# Minibinder design against an AbiEii/AbiGii toxin family protein

The target was a bacterial nucleotidyl transferase of the AbiEii/AbiGii toxin family.

Target sequence: MDISLNEPICAATEMMLDASHQLRVATIEDIVAEKLRALLQQPIRNRDRRQDLLDLAIVLSSDTELDRERVARFLIRKAAARRVPVSRAAFHDPDVLIRAERDYSALRTTTRHRFAPFVDADALLHAFVATLPIPEH

Starting binder: QKRPTVAIRFEGEGEGISLPELIKLIFETIKDYIKALEAKKKSSAKAYLDIEESFWEKVEKSKDPEVKKAFKKLDKLLDKYTKEGKLIVL

Computed backbone of the complex, before any changes:
């Protein structure tokens, strides 16, 4: 399996290191889309995904360029598979926000990177989502 | 010049492999990717490691000396590459 280190437009590349191991090589757009879907699914699955919000803040505050069209396509596909509605408005659902905030500050003690307070991570998320080619509602 | 977009994601339970062997596999995979980035002279390139929280919990709760030994090596590698700006651990 060929892996291109400079090919951000390609679909996610998977490398199975042997038949029983699920260590995958993916694009950063695929990782971002998965975490966005997980945040939207929090109320549906009754789960708190605070770590995904911090992870997104780390990526979004880095100098890594993201292909927003790819992120949006992957997000829509992943969410459709889980029957999760995708829209900019969905990221403003108070139930999505409240769950991501629950115990978020505890992540400060476990991160290897500079901790982004919830307010900053939330602002980064919404600034990014505003640029995605996804439905408004 | 485009930034690298390669990310290493662990998915599933690692069926058919012991936890110490899985840790060693992750170690070698990260090491090989970072070396590949260096060989291509992409000094501004970064790799991402995205591992489910359940994996870290299994490692933390394990009393197996082989898990602890393997994790100590992985942890040192992650710290080294993070300090060098070559790796972002999510």
């Amino acid at each position: 399996m060929d892996i291109s280190l400079n090919e951000p437009i390609c679909a996610a590349t998977e490398m199975m290191l042997d038949a029983s191991h699920q260590l995958r090589v993916a694009t950063i757009e695929d990782i971002v889309a998965e975490k966005l879907r997980a945040l939207l699914q929090q109320p549906i699955r009754n789960r708190d995904r605070r770590q995904d919000l911090l992870d997104l803040a780390i990526v979004l505050s880095s100098d890594t360029e993201l292909d927003r069209e790819r992120v949006a396509r992957f997000l829509i596909r992943k969410a459709a598979a889980r029957r999760v509605p995708v829209s900019r408005a969905a990221f403003h659902d108070p139930d999505v926000l409240i769950r991501a905030e629950r115990d978020y500050s505890a992540l400060r003690t476990t991160t290897r990177h500079r901790f982004a307070p919830f307010v900053d991570a939330d602002a980064l998320l919404h600034a990014f989502v505003a640029t995605l080619p996804i439905p408004e509602h | 010049q485009k930034r690298p977009t390669v990310a290493i994601r662990f998915e599933g339970e690692g069926e058919g492999i012991s936890l110490p062997e899985l840790i060693k596999l992750i170690f070698e995979t990260i090491k090989d990717y970072i070396k590949a980035l260096e060989a291509k002279k992409k000094s501004s390139a970064k790799a991402y490691l995205d591992i489910e929280e359940s994996f870290w919990e299994k490692v933390e709760k394990s009393k197996d000396p082989e898990v602890k030994k393997a994790f100590k090596k992985l942890d040192k590698l992650l710290d080294k590459y993070t300090k060098e700006g070559k790796l972002i651990v999510l």

Every structure and binding effect described here was computed, and none was measured.

## The first two strands and the flanking helices

Trial 1 introduced R9D+K46S+Y48T and gave a poorer predicted binder than the starting design, which remained the reference. Binder R9 had paired its backbone with target R24, K46 had formed a salt bridge with target D63, and Y48 had rested against target I28, V59 and T64. Shortening these side chains plausibly cost both charge pairing and nonpolar contact, but the variant could not be placed reliably, and no single mutation could be blamed.

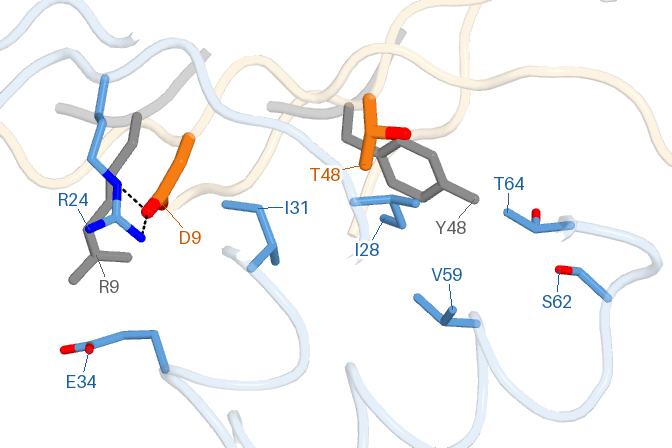
R9D and Y48T are shown near target R24, I28, I31 and V59, with old side chains in gray, new ones in orange and target residues in blue. In every panel, a dashed line is a polar contact in that particular model; the text counts only contacts that most of the models share.

In trial 2, F71Y was predicted to be tolerated, with essentially no change. Binder F71, in helix 3, had only grazed target R112, and the tyrosine made a hydrogen bond to it. The new bond brought no clear benefit, perhaps because water competes well for such groups, and the mutation was not kept.

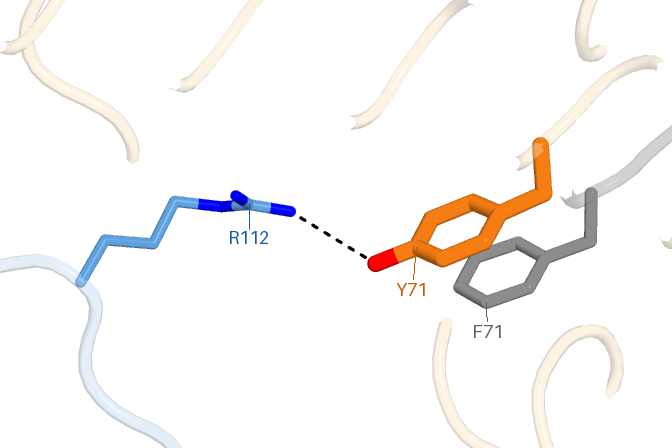
F71Y is shown beside target R112.

The calculation strongly disfavored I8L+R9D+L25Q in trial 3. Binder I8 had lain against target L23, R9 against target I31, and L25, in helix 1, against target L17. Polar replacements for R9 and L25 may have weakened this nonpolar contact, while leucine suits a strand less well than isoleucine does. With no dependable model of the complex, these remained inferences.

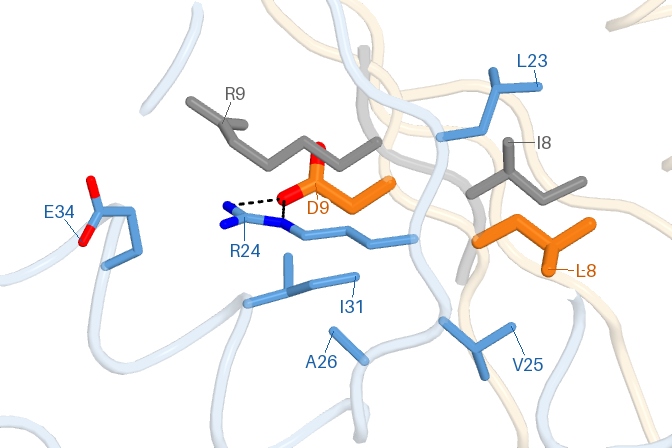
R9D and I8L are shown with target L23, R24, V25, A26, I31 and E34.

A36V, in trial 4, left predicted binding about the same. The binder's helix 1 alanine had brushed target L5, and the valine found no consistent partner. The position seemed peripheral, and the reference stayed as it was.

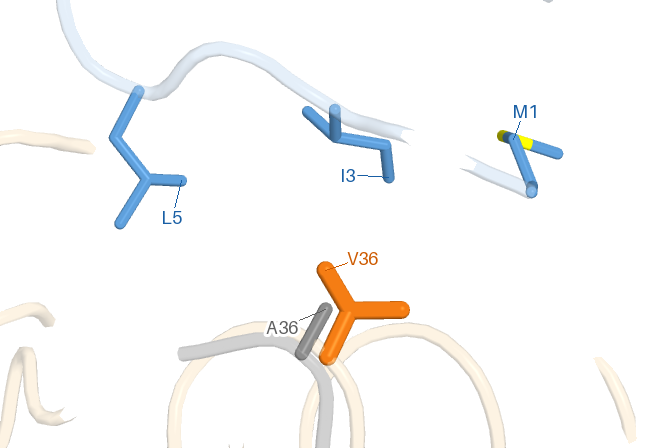
A36V is shown near target M1, I3 and L5.

Trial 5 combined V6S+E11Y+Y48D and was predicted to be severely damaging. Binder V6 had touched target V25, and E11 had formed a salt bridge with target R24. The mutations removed a nonpolar side chain and that charge pair, and put an acid where Y48 had met target I28 and V59. Any of these could have mattered, and the new binding arrangement was too uncertain to inspect.

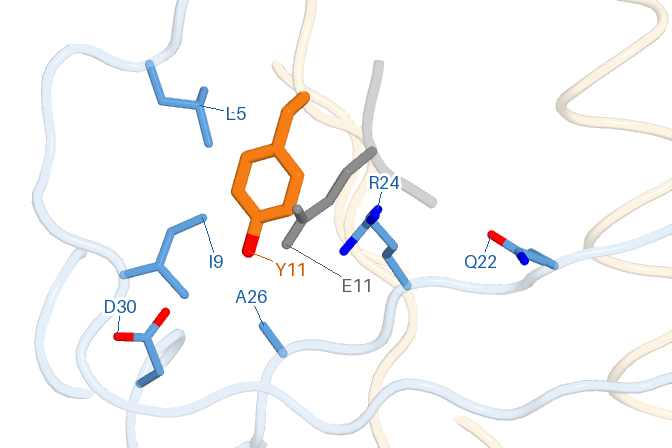
E11Y is shown with target Q22, R24, A26 and neighboring residues.

## The chain ends and the surface around target I28

L90Y alone, in trial 6, produced a much poorer predicted binder. The binder's last residue, in strand 3, had nestled against target D55, I58 and V59. No trustworthy complex emerged with tyrosine there, which suggested that this helical surface suited a compact aliphatic group better than a long ring with a polar tip.

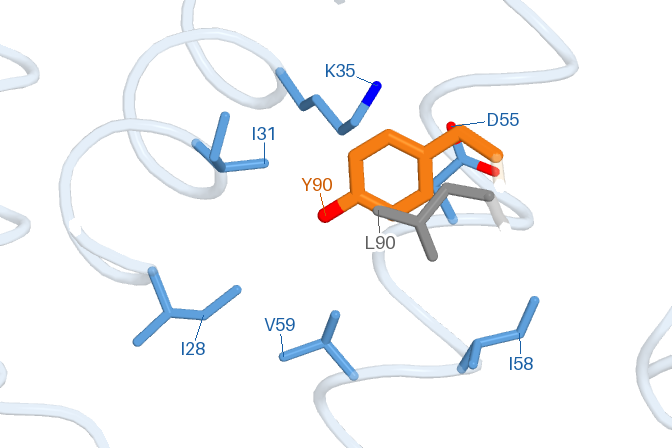
L90Y is shown among target I28, I31, K35, D55, I58 and V59.

Trial 7, P4S+A7V+K42L, was disfavored by the calculation. Binder V7 kept the alanine's backbone bond to target A26 and reached I28 as well as I31, while the binder's loop residues S4 and L42 only skimmed target I9. Binder R9 gained a salt bridge with target E34, but Y48 lost touch with target T64. These mixed changes did not clearly explain the decline.

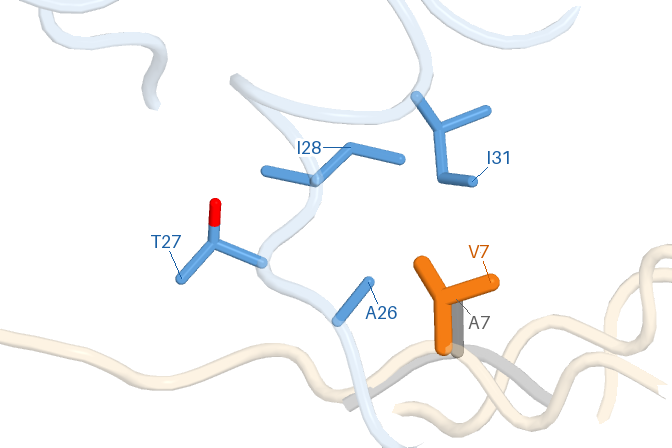
A7V is shown with target A26, T27, I28 and I31.

With T5D+Y48L+E60M, trial 8 yielded a much better predicted binder, which became the reference. Binder T5 had leaned on target I28, whereas D5 had no lasting contact, and position 60, in helix 2, had none before or after. L48, in strand 2, gave up the tyrosine's hydrogen bonds to target S62 and T64 and only lightly met target I28, I31 and V59.

Elsewhere, binder Y33 gained a hydrogen bond to target T13, L90 reached target K35, and A7 left target I31. Less bulk at position 48 may have let the binder settle differently, although the credit belonged to the mutations as a set.

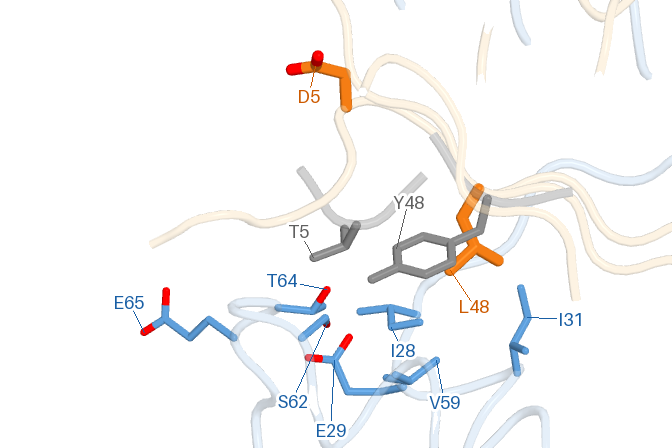
Y48L and T5D are shown near target I28, E29, I31, V59, S62 and T64.

## Strand 1, the loops and the contacts with target R112

In trial 9, P4S+I8L+E15S was heavily disfavored. Binder I8 had sat against target L23, but L8 only grazed target R24 and V25. S4 lost the proline's faint contact with target T64, and S15 stayed marginal, near target S20 and H21. The binder moved on the target, breaking the hydrogen bond from its Y33 to target T13 and the contacts of its L78 and D79 with target R112. New contacts from binder W56 and V89 apparently did not compensate.

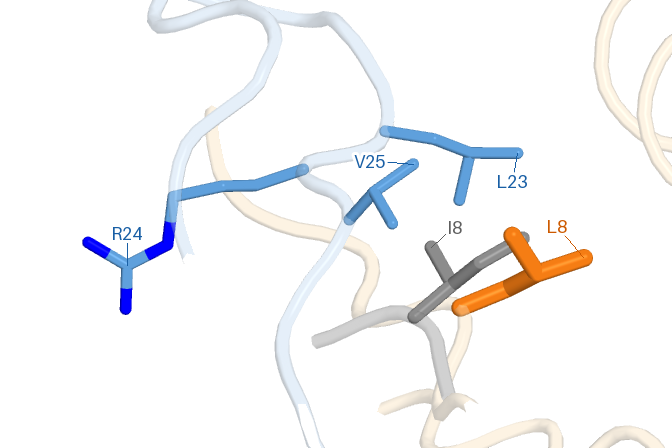
I8L is shown with target L23, R24 and V25.

Trial 10 tested K42L by itself, and the mutation was predicted to be very damaging. The binder's loop lysine had no regular partner, whereas the leucine settled against target L5. Other contacts appeared too, but binder Y33 lost its bond to target T13, D50 left target I31, and I88 left target H113. The new hydrophobic contact may have drawn the binder into a less suitable overall fit.

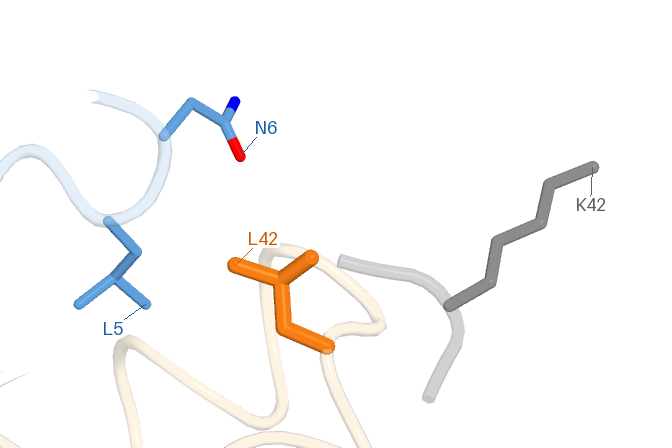
K42L is shown near target L5 and N6, with the old binder overlaid on the new pose.

A far poorer predicted binder came from R3P+A7V+L78I in trial 11. Binder R3 had formed a salt bridge with target E29, A7 had lain against target T27, and L78 against target R112. Proline removed the charge, and isoleucine is less comfortable in a helix than leucine. The complex could not be modelled with certainty, so the share of each mutation was unknown.

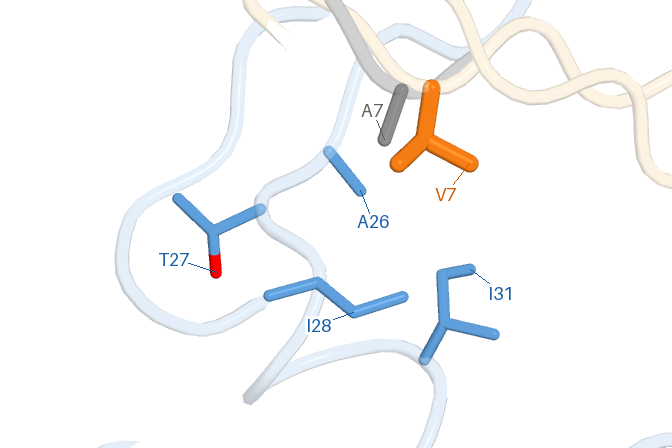
A7V is shown beside target A26, T27, I28 and I31.

## Helix 1 and the three strands

L22Q, in trial 12, was predicted to be advantageous and was carried into the reference. Both the leucine and the glutamine at this helix 1 position touched the target's own Q22. Binder E11 now also lay against that target residue, and binder E52 gained a salt bridge with target R49. An amide plausibly suited this polar neighbor better than a hydrocarbon did, though no direct hydrogen bond between the glutamines was seen.

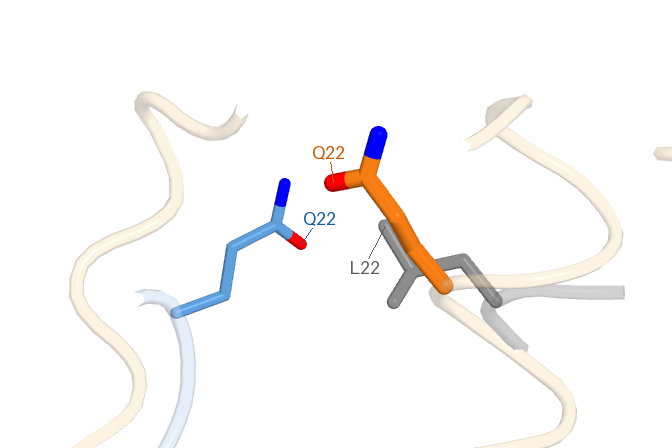
The binder's L22Q is shown beside the target's Q22.

Trial 13 introduced L48F, which the calculation strongly disfavored. Where binder L48 had made light contact, the ring pressed against target I28, V59 and T64, much as the original tyrosine had. Binder A7 shifted from target T27 to I31, and R9 and E11 lost their close fit with target R24 and Q22. Aromatic bulk here seemed to disturb strand 1, which also supported a role for Y48L in trial 8.

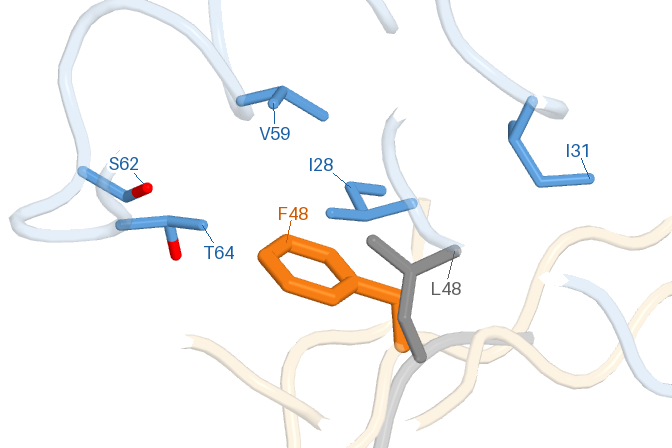
L48F is shown with target I28, I31, V59, S62 and T64.

R9V+T29G+L78I was predicted to be highly damaging in trial 14. Binder V9 kept the backbone bond to target R24, touched target I31, and removed a positive charge close to target R24 and K35. However, G29 retained little of the threonine's contact with target L23, I78 lost the leucine's hold on target R112, and binder E11 and Q22 drew away from target Q22. These losses, perhaps with glycine loosening helix 1, could have outweighed any relief of repulsion.

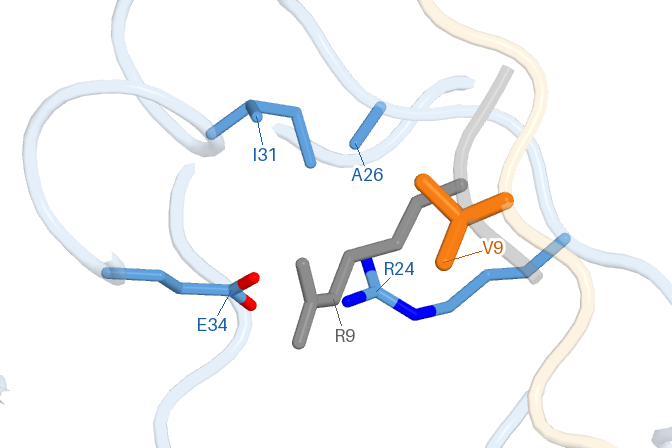
R9V is shown near target R24, A26, I31 and E34.

Trial 15, A7V+G12E+K42L, gave a poorer predicted binder. Binder V7 kept its backbone bond and spread its contact from target T27 to A26, I28 and I31. E12, like the glycine, only brushed target Q22, and L42 had no persistent partner. The binder gained backbone bonds to target Q22 and Q51, while its L90 left target K35. The contacts did not account for the result, although K42L had already been disfavored alone.

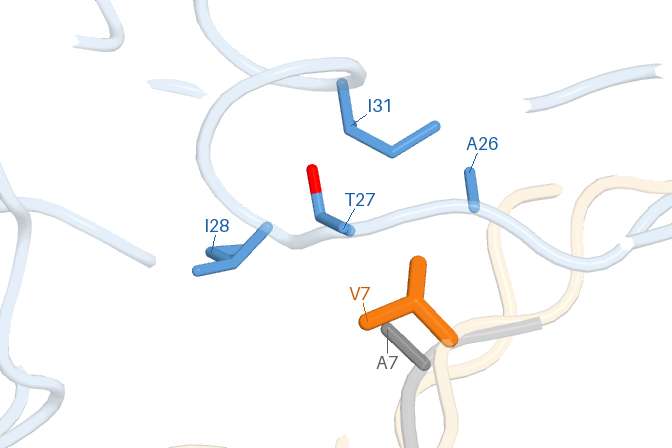
A7V is shown against target A26, T27, I28 and I31.

In trial 16, L87H was sharply disfavored by the calculation. Binder L87 had only just reached target H113, and the histidine variant could not be positioned reliably. So faint a contact hardly explained the effect, and the leucine may instead have supported the binder's own strand 3.

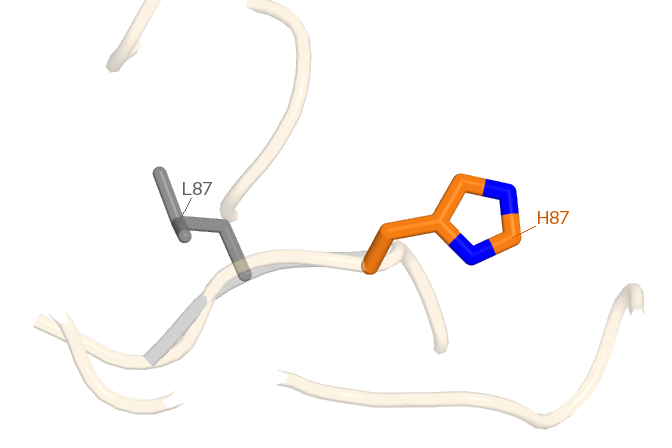
L87H is shown with the variant overlaid on the earlier design's pose, with no target residue close enough to be drawn.

## What this target wants from a binder

The best design carried T5D+Y48L+E60M from trial 8 and L22Q from trial 12. It was a much better predicted binder than the start, with a confidently modelled interface.

Final binder: QKRPDVAIRFEGEGEGISLPEQIKLIFETIKDYIKALEAKKKSSAKALLDIEESFWEKVMKSKDPEVKKAFKKLDKLLDKYTKEGKLIVL

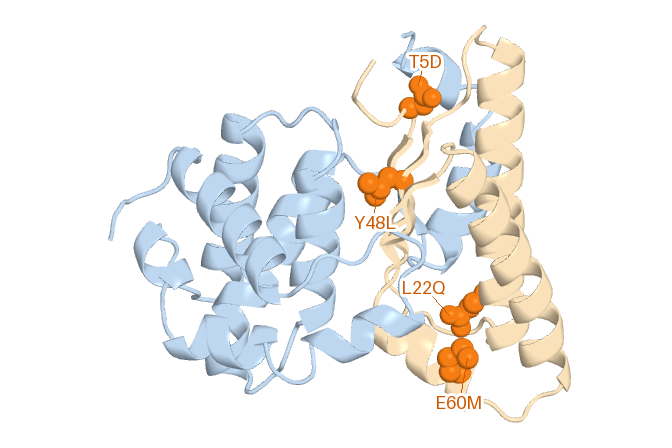
The whole final complex is shown with the target in pale blue, the binder in pale orange and the side chains that differ from the start as orange spheres.

The predictions favored a binder whose A7, R9 and E11 paired their backbones with target A26, R24 and Q22, while binder F10 and T29 covered target L23 and Y33 met target T13. At the far end, binder L78 and V89 lay against target R112, and I88 and V89 engaged target H113. Salt bridges joined binder R3 to target E29, E11 to R24, D50 to K35, E52 to R49, and D75 and D79 to R112, although none of these was tested alone.

Single mutations gave the firmest guidance. The calculation favored leucine over an aromatic ring at binder positions 48 and 90, both near target V59. It also preferred glutamine to leucine at 22, lysine to leucine at 42, and leucine to histidine at 87, while F71Y and A36V made little difference. Variants containing A7V, I8L, R9D or L78I were always disfavored, but only ever tested in combination. Overall, the predictions favored preserving the strand pairing and avoiding added bulk or hydrophobic contact that shifted the rest of the interface.